# Side-chain requirements of a nanobody against nucleoside 2-deoxyribosyltransferase

An asparagine ends the target chain, nucleoside 2-deoxyribosyltransferase, and marked one edge of the site studied here. The preceding helix and nearby loops made up the rest. All structures were modelled, and every verdict on binding came from a computed assessment of the interface, not from measurement.

Target: MKVIYPTNPIDVQGIKIFLAGTIDMGNSTDWQQKIIDDFQDLYKEREIVILNPRRDNWDSSWIQSIENKQFNDQVNWELDALEKSDFIIMFFDKNSKSPISLLELGLFADSGKMLVCCEEGFWRKGNIDIVCKRKGIPTFKTLDDLIKALKIKIN

Starting nanobody: EVQLVESGGGLVQPGGSLRLSCAASGVTFSISLMGWFRQAPGKGREFVATHVSYGDIRRTNYADSVKGRFTISRDNAGNSVYLQMNSLRAEDTAVYYCLFIIGPLSSSGGIFEYWGQGTQVTVSS

Computed backbone of the complex, before any changes:
Amino acid sequence: MKVIYPTNPIDVQGIKIFLAGTIDMGNSTDWQQKIIDDFQDLYKEREIVILNPRRDNWDSSWIQSIENKQFNDQVNWELDALEKSDFIIMFFDKNSKSPISLLELGLFADSGKMLVCCEEGFWRKGNIDIVCKRKGIPTFKTLDDLIKALKIKIN
Amino acid sequence: EVQLVESGGGLVQPGGSLRLSCAASGVTFSISLMGWFRQAPGKGREFVATHVSYGDIRRTNYADSVKGRFTISRDNAGNSVYLQMNSLRAEDTAVYYCLFIIGPLSSSGGIFEYWGQGTQVTVSS
Repeated sequence: MKVIYPTNPIDVQGIKIFLAGTIDMGNSTDWQQKIIDDFQDLYKEREIVILNPRRDNWDSSWIQSIENKQFNDQVNWELDALEKSDFIIMFFDKNSKSPISLLELGLFADSGKMLVCCEEGFWRKGNIDIVCKRKGIPTFKTLDDLIKALKIKIN
Repeated sequence: EVQLVESGGGLVQPGGSLRLSCAASGVTFSISLMGWFRQAPGKGREFVATHVSYGDIRRTNYADSVKGRFTISRDNAGNSVYLQMNSLRAEDTAVYYCLFIIGPLSSSGGIFEYWGQGTQVTVSS
């Protein structure tokens, strides 16, 4: 198993899993790392590639504009990763707003590769549930259930 | 309540063979994944082999380290999975765990993961 972070090359061999959803460095659980920790021993010798947009060297003081090279490069990397992935895992933490994850849900709702967990109490859970139902996107009550479904799909 | 019973572990010389078995009882839903994972001393539990069966999907996968030596199979009449282990090596020494994932892949039902208690395989001269 390999984990790739922004803005490293994505064109590698293996099943690609993008970890979309809540990124809040200090106000939410690092759910991406929990998945990585669960999988790294299980799939150590397997050609599985985790595409993780959450990185420790992100500078939240960067101007979030197309004119900022670091910001622009990361957003393009994330869009490329979403496009090239075999599965998109999307998690909405109930304690977050996750506006970019909501945008990504809309952009990739028709892709056929999304698995969504939106925690009870998320401020727009009703909208997410309705969109996922209309688009045939599998939804899960807990991240643990989503992970079990992912294990079935990748094995 | 679902229960998994593992058997077939033991001590074997290098180049020998073992057959592991895992049987599920109390199953009321289709078993979507049956698999074997192993844990060597001081290491994490790692993938060995899986058999996936849901809808029209039928798939087997093996870890590269066991491919060509190990064969996973499923009992068509029962809720059992087997691991035939041939040409065993010292590095195959581990506790082997069976894994079953059971339940509908839908938002209205739960997905349940069950692990066996483990069976020791020791490959030593």

Numbering runs sequentially along each chain, not by an antibody scheme. Initially, the binder's framework lay against the target's Leu42 loop, CDR1 and CDR2 met the target's Ile152 and Asn155, and CDR3 reached along the helix. Each step altered the best design so far, called the current lead.

## Step 1: G109A and I111F

Here G109A and I111F, both in CDR3, lowered predicted binding. Ile111 had packed against the target's Phe140, Lys148 and Ala149. Phe111 left Phe140 for Ile152, and its backbone hydrogen bond moved from Lys148 to Asp145, while Ala109 only grazed the target. The pose shifted, and the binder's Arg45 lost its backbone bond to the target's Leu42. The starting design remained the lead.

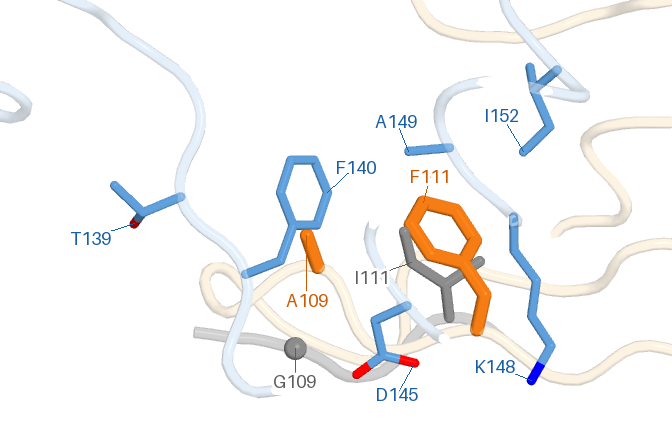
G109A and I111F near the target's Phe140, Asp145 and Lys148, with old side chains gray, new ones orange and target residues blue. Dashes in these pictures mark polar contacts in a single prediction; the text follows the consensus of the predictions, so the two can differ.

## Step 2: S107E

Our calculations indicated that S107E in CDR3 favored complex formation. Ser107 had rested on the target's Thr139, which Glu107 hardly reached, so the contacts did not explain the gain. The variant became the current lead.

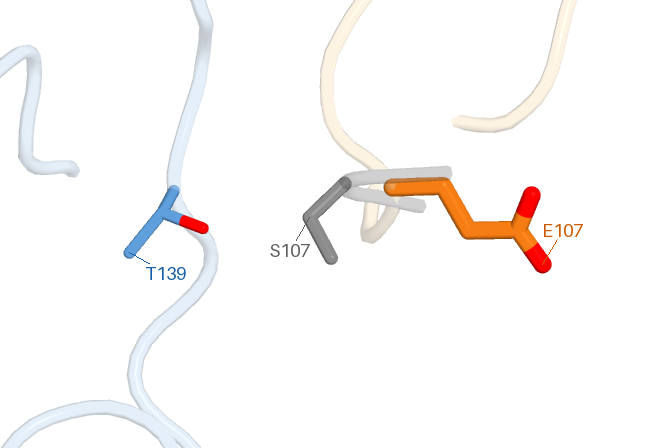
S107E beside the target's Thr139.

## Step 3: T50M

T50M in CDR2 rendered the binder far less potent in the prediction. Thr50 had packed against the target's Asn155, whereas the variant could not be placed reliably. The longer methionine may have crowded the chain end, and it was discarded.

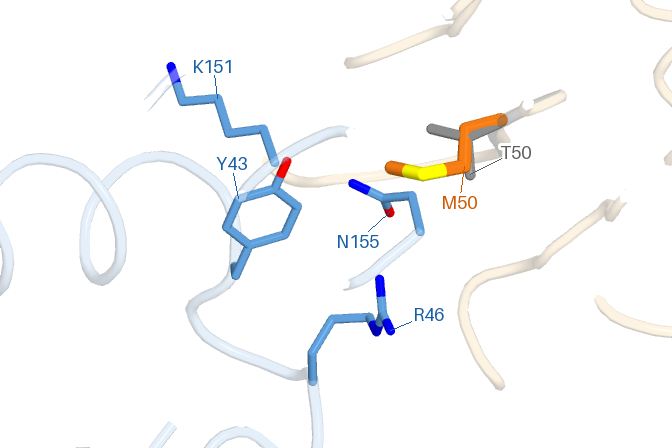
T50M laid onto the earlier pose, near the target's Arg46 and Asn155.

## Step 4: S106P and G109A

With S106P and G109A in CDR3, predicted affinity sank far below the current lead. Neither position held a steady target contact before or after, yet the pose moved. Both substitutions restrict the backbone and may have reshaped the loop. Neither was kept.

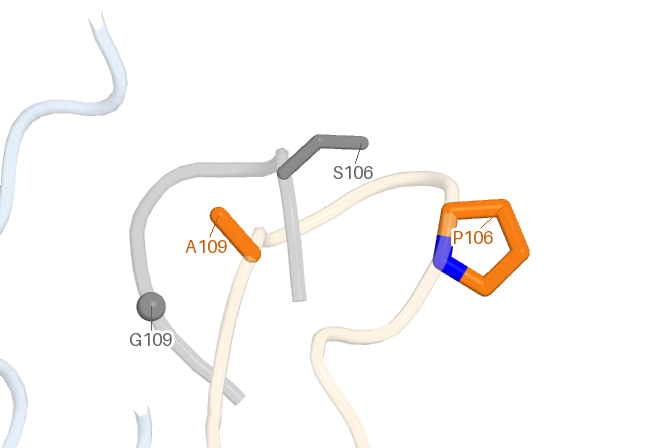
S106P and G109A, with the old binder laid onto the new pose and no target residue close enough to draw.

## Step 5: G110S and I111V

Here G110S and I111V in CDR3 raised predicted binding. Ser110, like the glycine, merely brushed the target's Asp145. Val111 retained the target's Phe140 and Lys148 and added Asp145, giving up Ala149 and the backbone bond to Lys148. The binder's Pro104 also settled against Phe140. A shorter branched side chain may have let the loop sit closer, although the substitutions were not separated. Both entered the current lead.

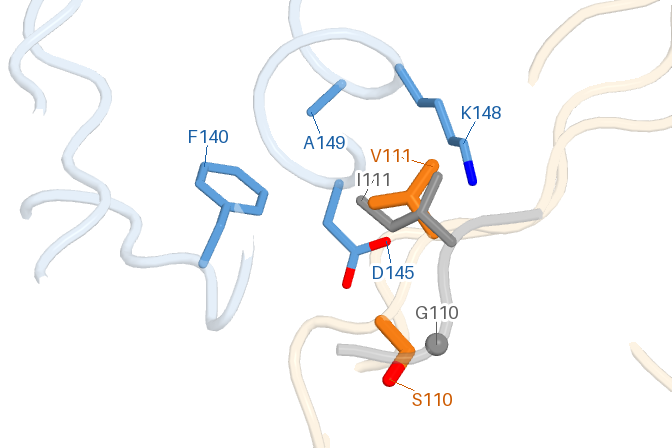
G110S and I111V beside the target's Phe140, Asp145, Lys148 and Ala149.

## Step 6: R59E and V111E

Our calculations indicated that R59E in CDR2 and V111E in CDR3 strongly disfavored complex formation. Arg59 had hydrogen-bonded to the backbone of the target's Ile152, Lys153 and Asn155, and Val111 had packed by its Phe140 and Asp145. No dependable pose emerged. Glutamate cannot replace arginine as a hydrogen-bond donor, and at 111 it may have been repelled by Asp145. The pair was dropped.

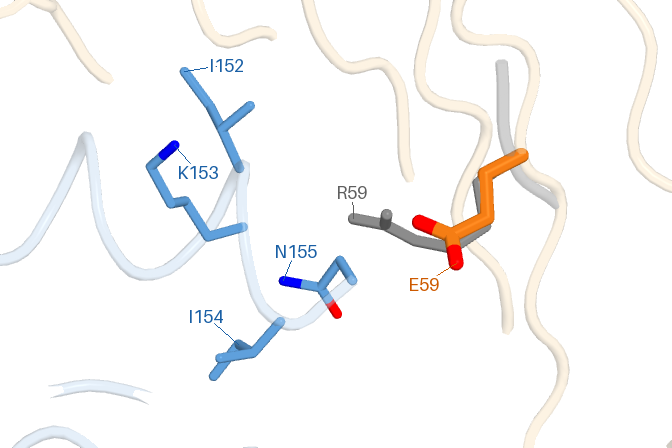
R59E laid onto the earlier pose, beside the target's Ile152 to Asn155.

## Step 7: S32T and V111I

S32T in CDR1 and V111I in CDR3 left the binder less potent in the model. Thr32 lay on the target's Ile152, as serine had. Ile111 added packing on the target's Ala149 and backbone bonds to Asp145 and Lys148, and the binder's Leu105 reached the helix, but Pro104 left the target's Phe140. Richer contact did not mean a better prediction, and the lead stood.

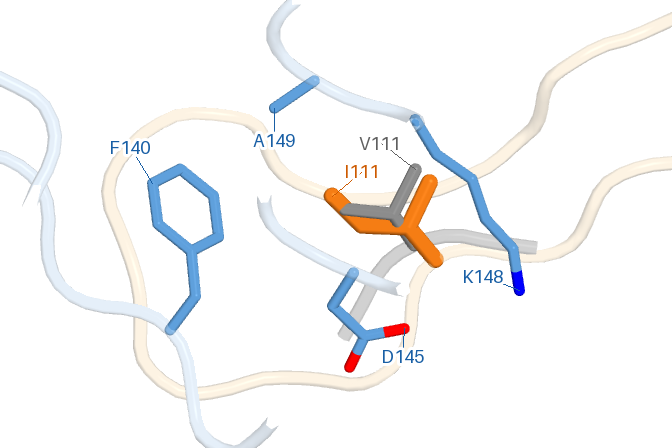
V111I against the target's Phe140, Asp145, Lys148 and Ala149.

## Step 8: G103V

The predicted affinity of the CDR3 variant G103V fell well short of the current lead. Both glycine and valine only skimmed the target's Ile152, but the binder's Pro104 lost Phe140 on the target. The loop may have needed glycine's backbone freedom, and Gly103 stayed.

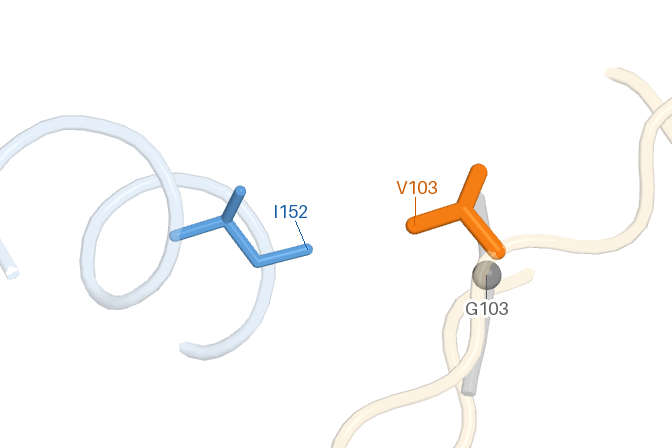
G103V near the target's Ile152.

## Step 9: V111W

Here V111W in CDR3 sharply lowered predicted binding. Unlike valine, tryptophan missed the target's Phe140, spreading to Ala149 and Ile152 and forming a backbone bond to Asp145. The binder's Trp115 met the target's Leu42, but framework residues Arg45 and Phe47 lost their backbone bonds to it. The bulky ring apparently disturbed the distant framework contact, and it was rejected.

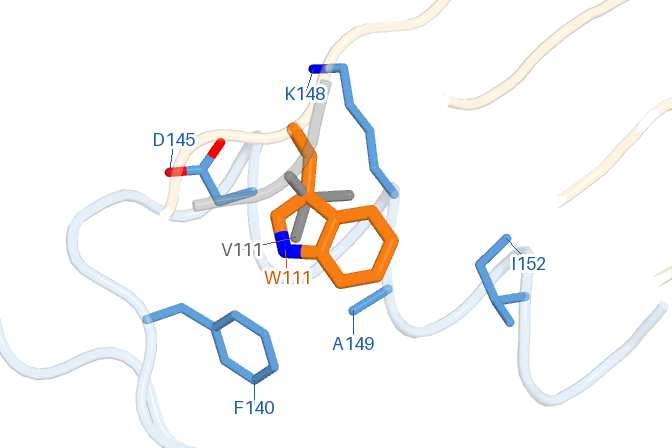
V111W among the target's Phe140, Asp145, Lys148, Ala149 and Ile152.

## Step 10: G103A and S110G

Our calculations indicated that G103A and S110G in CDR3 greatly disfavored the complex. The positions stayed at the fringe of the target's Ile152 and Asp145, respectively. However, the binder's Pro104 and Phe47 parted from the target's Phe140 and Tyr43. This fitted a preference for Gly103, though removing Ser110 may have contributed. The lead was unchanged.

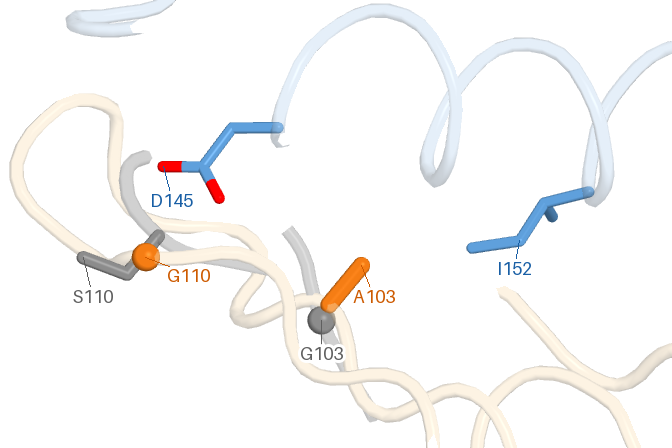
G103A and S110G near the target's Ile152 and Asp145.

## Step 11: P104N and F112N

P104N and F112N in CDR3 made the binder less potent by prediction. Asn104 abandoned proline's contact with the target's Phe140, while position 112 remained marginal to Lys148. The binder's Ser108 gained a hydrogen bond to the target's Thr139 backbone and Leu105 met the helix, but Val111 lost the target's Asp145. Losing the nonpolar rings plausibly outweighed these gains, and neither substitution was retained.

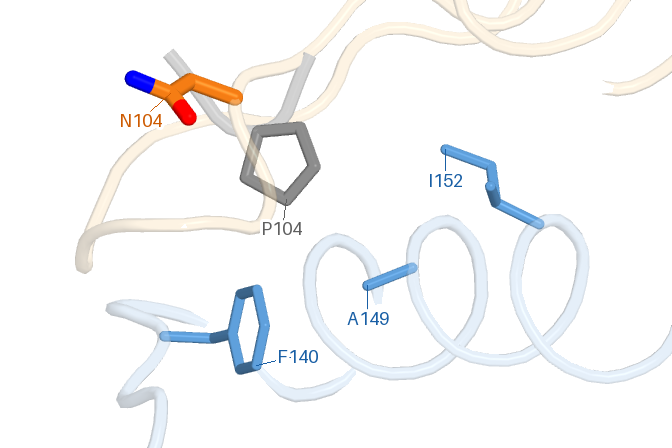
P104N near the target's Phe140, Ala149 and Ile152.

## Step 12: V111Q

The V111Q variant's expected affinity dropped far beneath the current lead. Valine's CDR3 contacts with the target's Phe140, Asp145 and Lys148 gave way to an uncertain pose. Glutamine is uncharged, suggesting that a long polar side chain was unsuitable even without repulsion. Valine was kept.

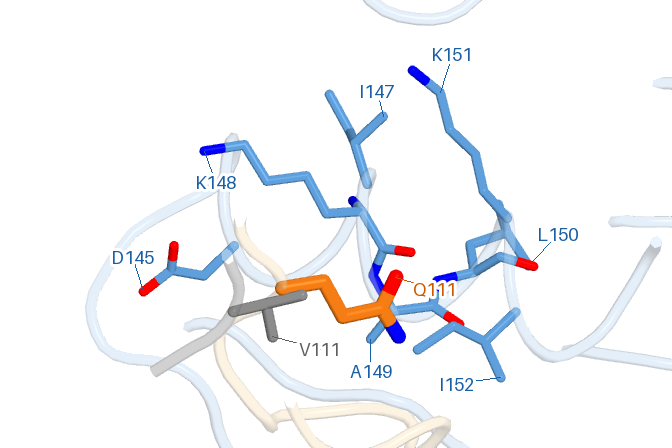
V111Q laid onto the earlier pose, near the target's Asp145, Lys148 and Ala149.

## Step 13: V111F

Here V111F in CDR3 greatly reduced predicted binding. Like tryptophan, phenylalanine left the target's Phe140 for Ala149 and Ile152, and the binder's Arg45 lost its backbone bond to the target's Leu42. Tested alone, the ring again appeared too large, and the lead stood.

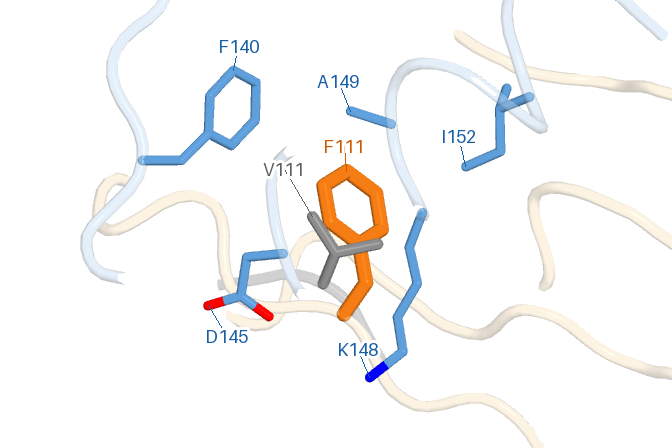
V111F among the target's Phe140, Asp145, Lys148, Ala149 and Ile152.

## Step 14: R59P

Our calculations indicated that R59P in CDR2 strongly disfavored binding. Arginine's hydrogen bonds to the target's terminal backbone were replaced by no trustworthy pose. Proline cannot donate such bonds and may also have distorted the binder's backbone. Arg59 stayed.

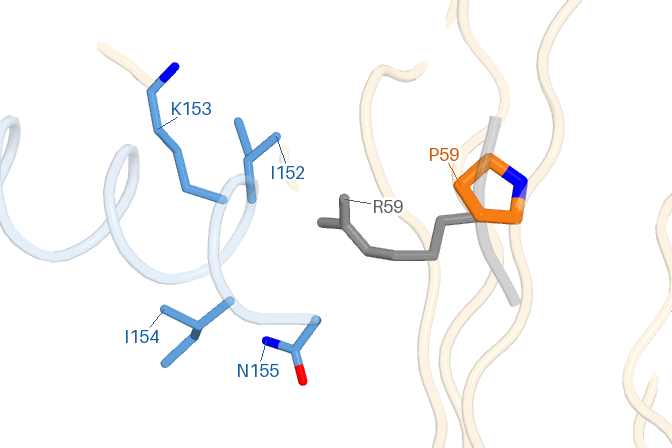
R59P laid onto the earlier pose, beside the target's Ile152 to Asn155.

## Step 15: Y54F and V111I

Y54F in CDR2 and V111I in CDR3 rendered the modelled binder much less potent. Phe54 drew back from the target's Ile152, on which tyrosine had packed. Ile111 exchanged the target's Asp145 for Ala149 and a backbone bond to Lys148. As in step 7, Pro104 left the target's Phe140, and the binder's Phe47 also lost Tyr43. The cause could not be assigned to either substitution, and both were dropped.

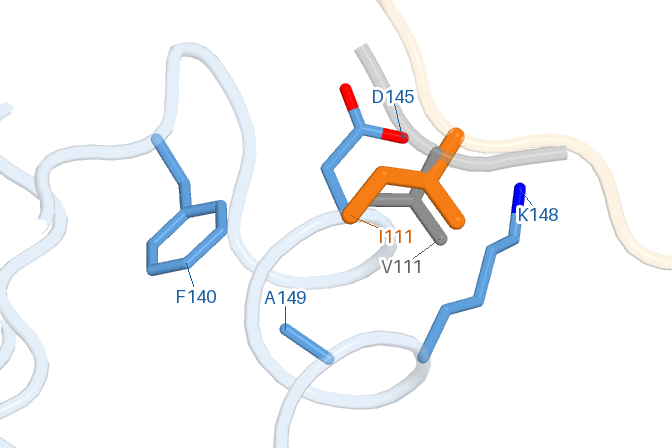
V111I beside the target's Phe140, Asp145, Lys148 and Ala149.

## Step 16: V52Y and P104T

With V52Y in CDR2 and P104T in CDR3, computed affinity fell far below the current lead. Val52 had packed on the target's Asn155 and Pro104 on its Phe140, but the variant found no convincing placement. Crowding by tyrosine or a looser loop could have been responsible. Neither was carried forward.

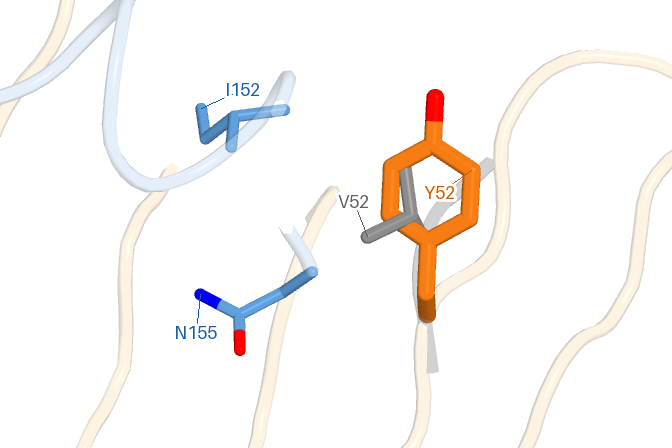
V52Y near the target's Ile152 and Asn155.

## Step 17: L33A

Here L33A in CDR1 severely lowered predicted binding. Leu33 had spanned the target's Ile152 and Asn155, and with alanine the pose became unreliable. The short side chain presumably left a gap in the packing, so leucine was retained.

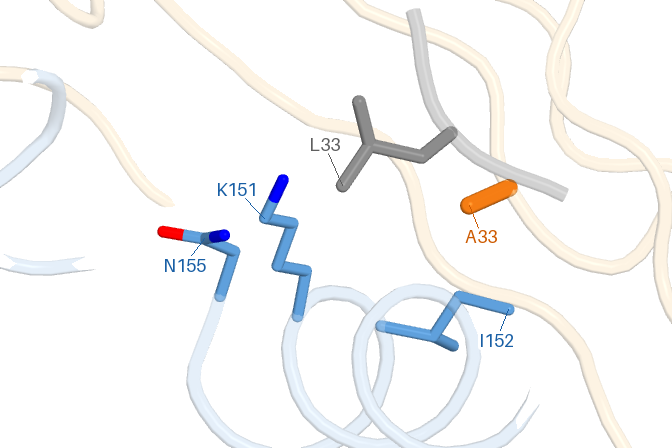
L33A near the target's Lys151, Ile152 and Asn155.

## Step 18: V52L and V111P

Our calculations indicated that V52L in CDR2 and V111P in CDR3 heavily disfavored the complex. The valines had packed on the target's Asn155 and Phe140 region, respectively, whereas the variant had no credible pose. Leucine may have been too large, or proline too restrictive. Both were discarded.

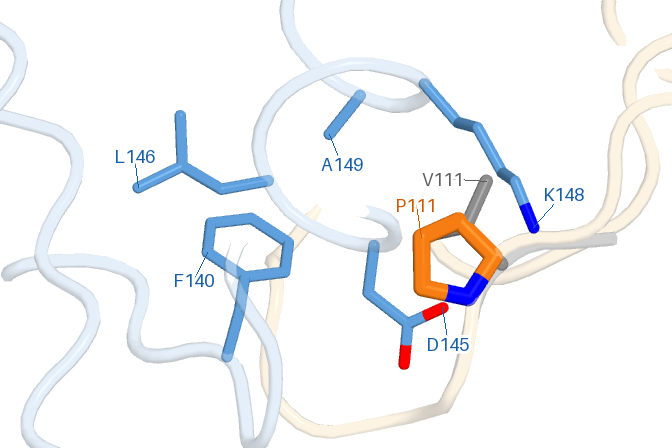
V111P laid onto the earlier pose, near the target's Phe140, Asp145 and Lys148.

## What the predictions favored

The best design was that of step 5, carrying S107E, G110S and I111V. Its interface was confidently modelled, and its predicted binding far exceeded that of the start.

Final nanobody: EVQLVESGGGLVQPGGSLRLSCAASGVTFSISLMGWFRQAPGKGREFVATHVSYGDIRRTNYADSVKGRFTISRDNAGNSVYLQMNSLRAEDTAVYYCLFIIGPLSESGSVFEYWGQGTQVTVSS

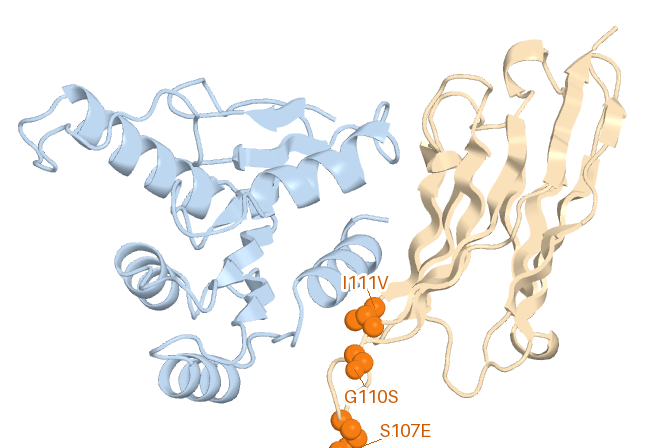
The final complex, with the target pale blue, the binder pale orange and the side chains changed from the start as orange spheres.

Around the target's Ile152 and Asn155, the predictions favored a hydrogen-bond donor at binder position 59 (arginine), a substantial aliphatic residue at 33 (leucine) and compact Thr50. Val52 and Tyr54 also packed there, but were only changed alongside other residues. The binder's Arg45 and Phe47 backbone bonds to the target's Leu42, and its Glu113 salt bridge to the target's Lys151, completed the interface, although these positions were never varied.

Against the target's Phe140, Asp145 and Lys148, the predictions favored small, branched, nonpolar Val111, accompanied by Ser110 and supported by Gly103 and Pro104. Glu107 helped for reasons that remained unclear. They argued against aromatic or long polar residues at 111, a side chain at 103, methionine at 50, shortening Leu33 or replacing Arg59, and against extra helix contacts gained at the expense of the target's Phe140 or Leu42.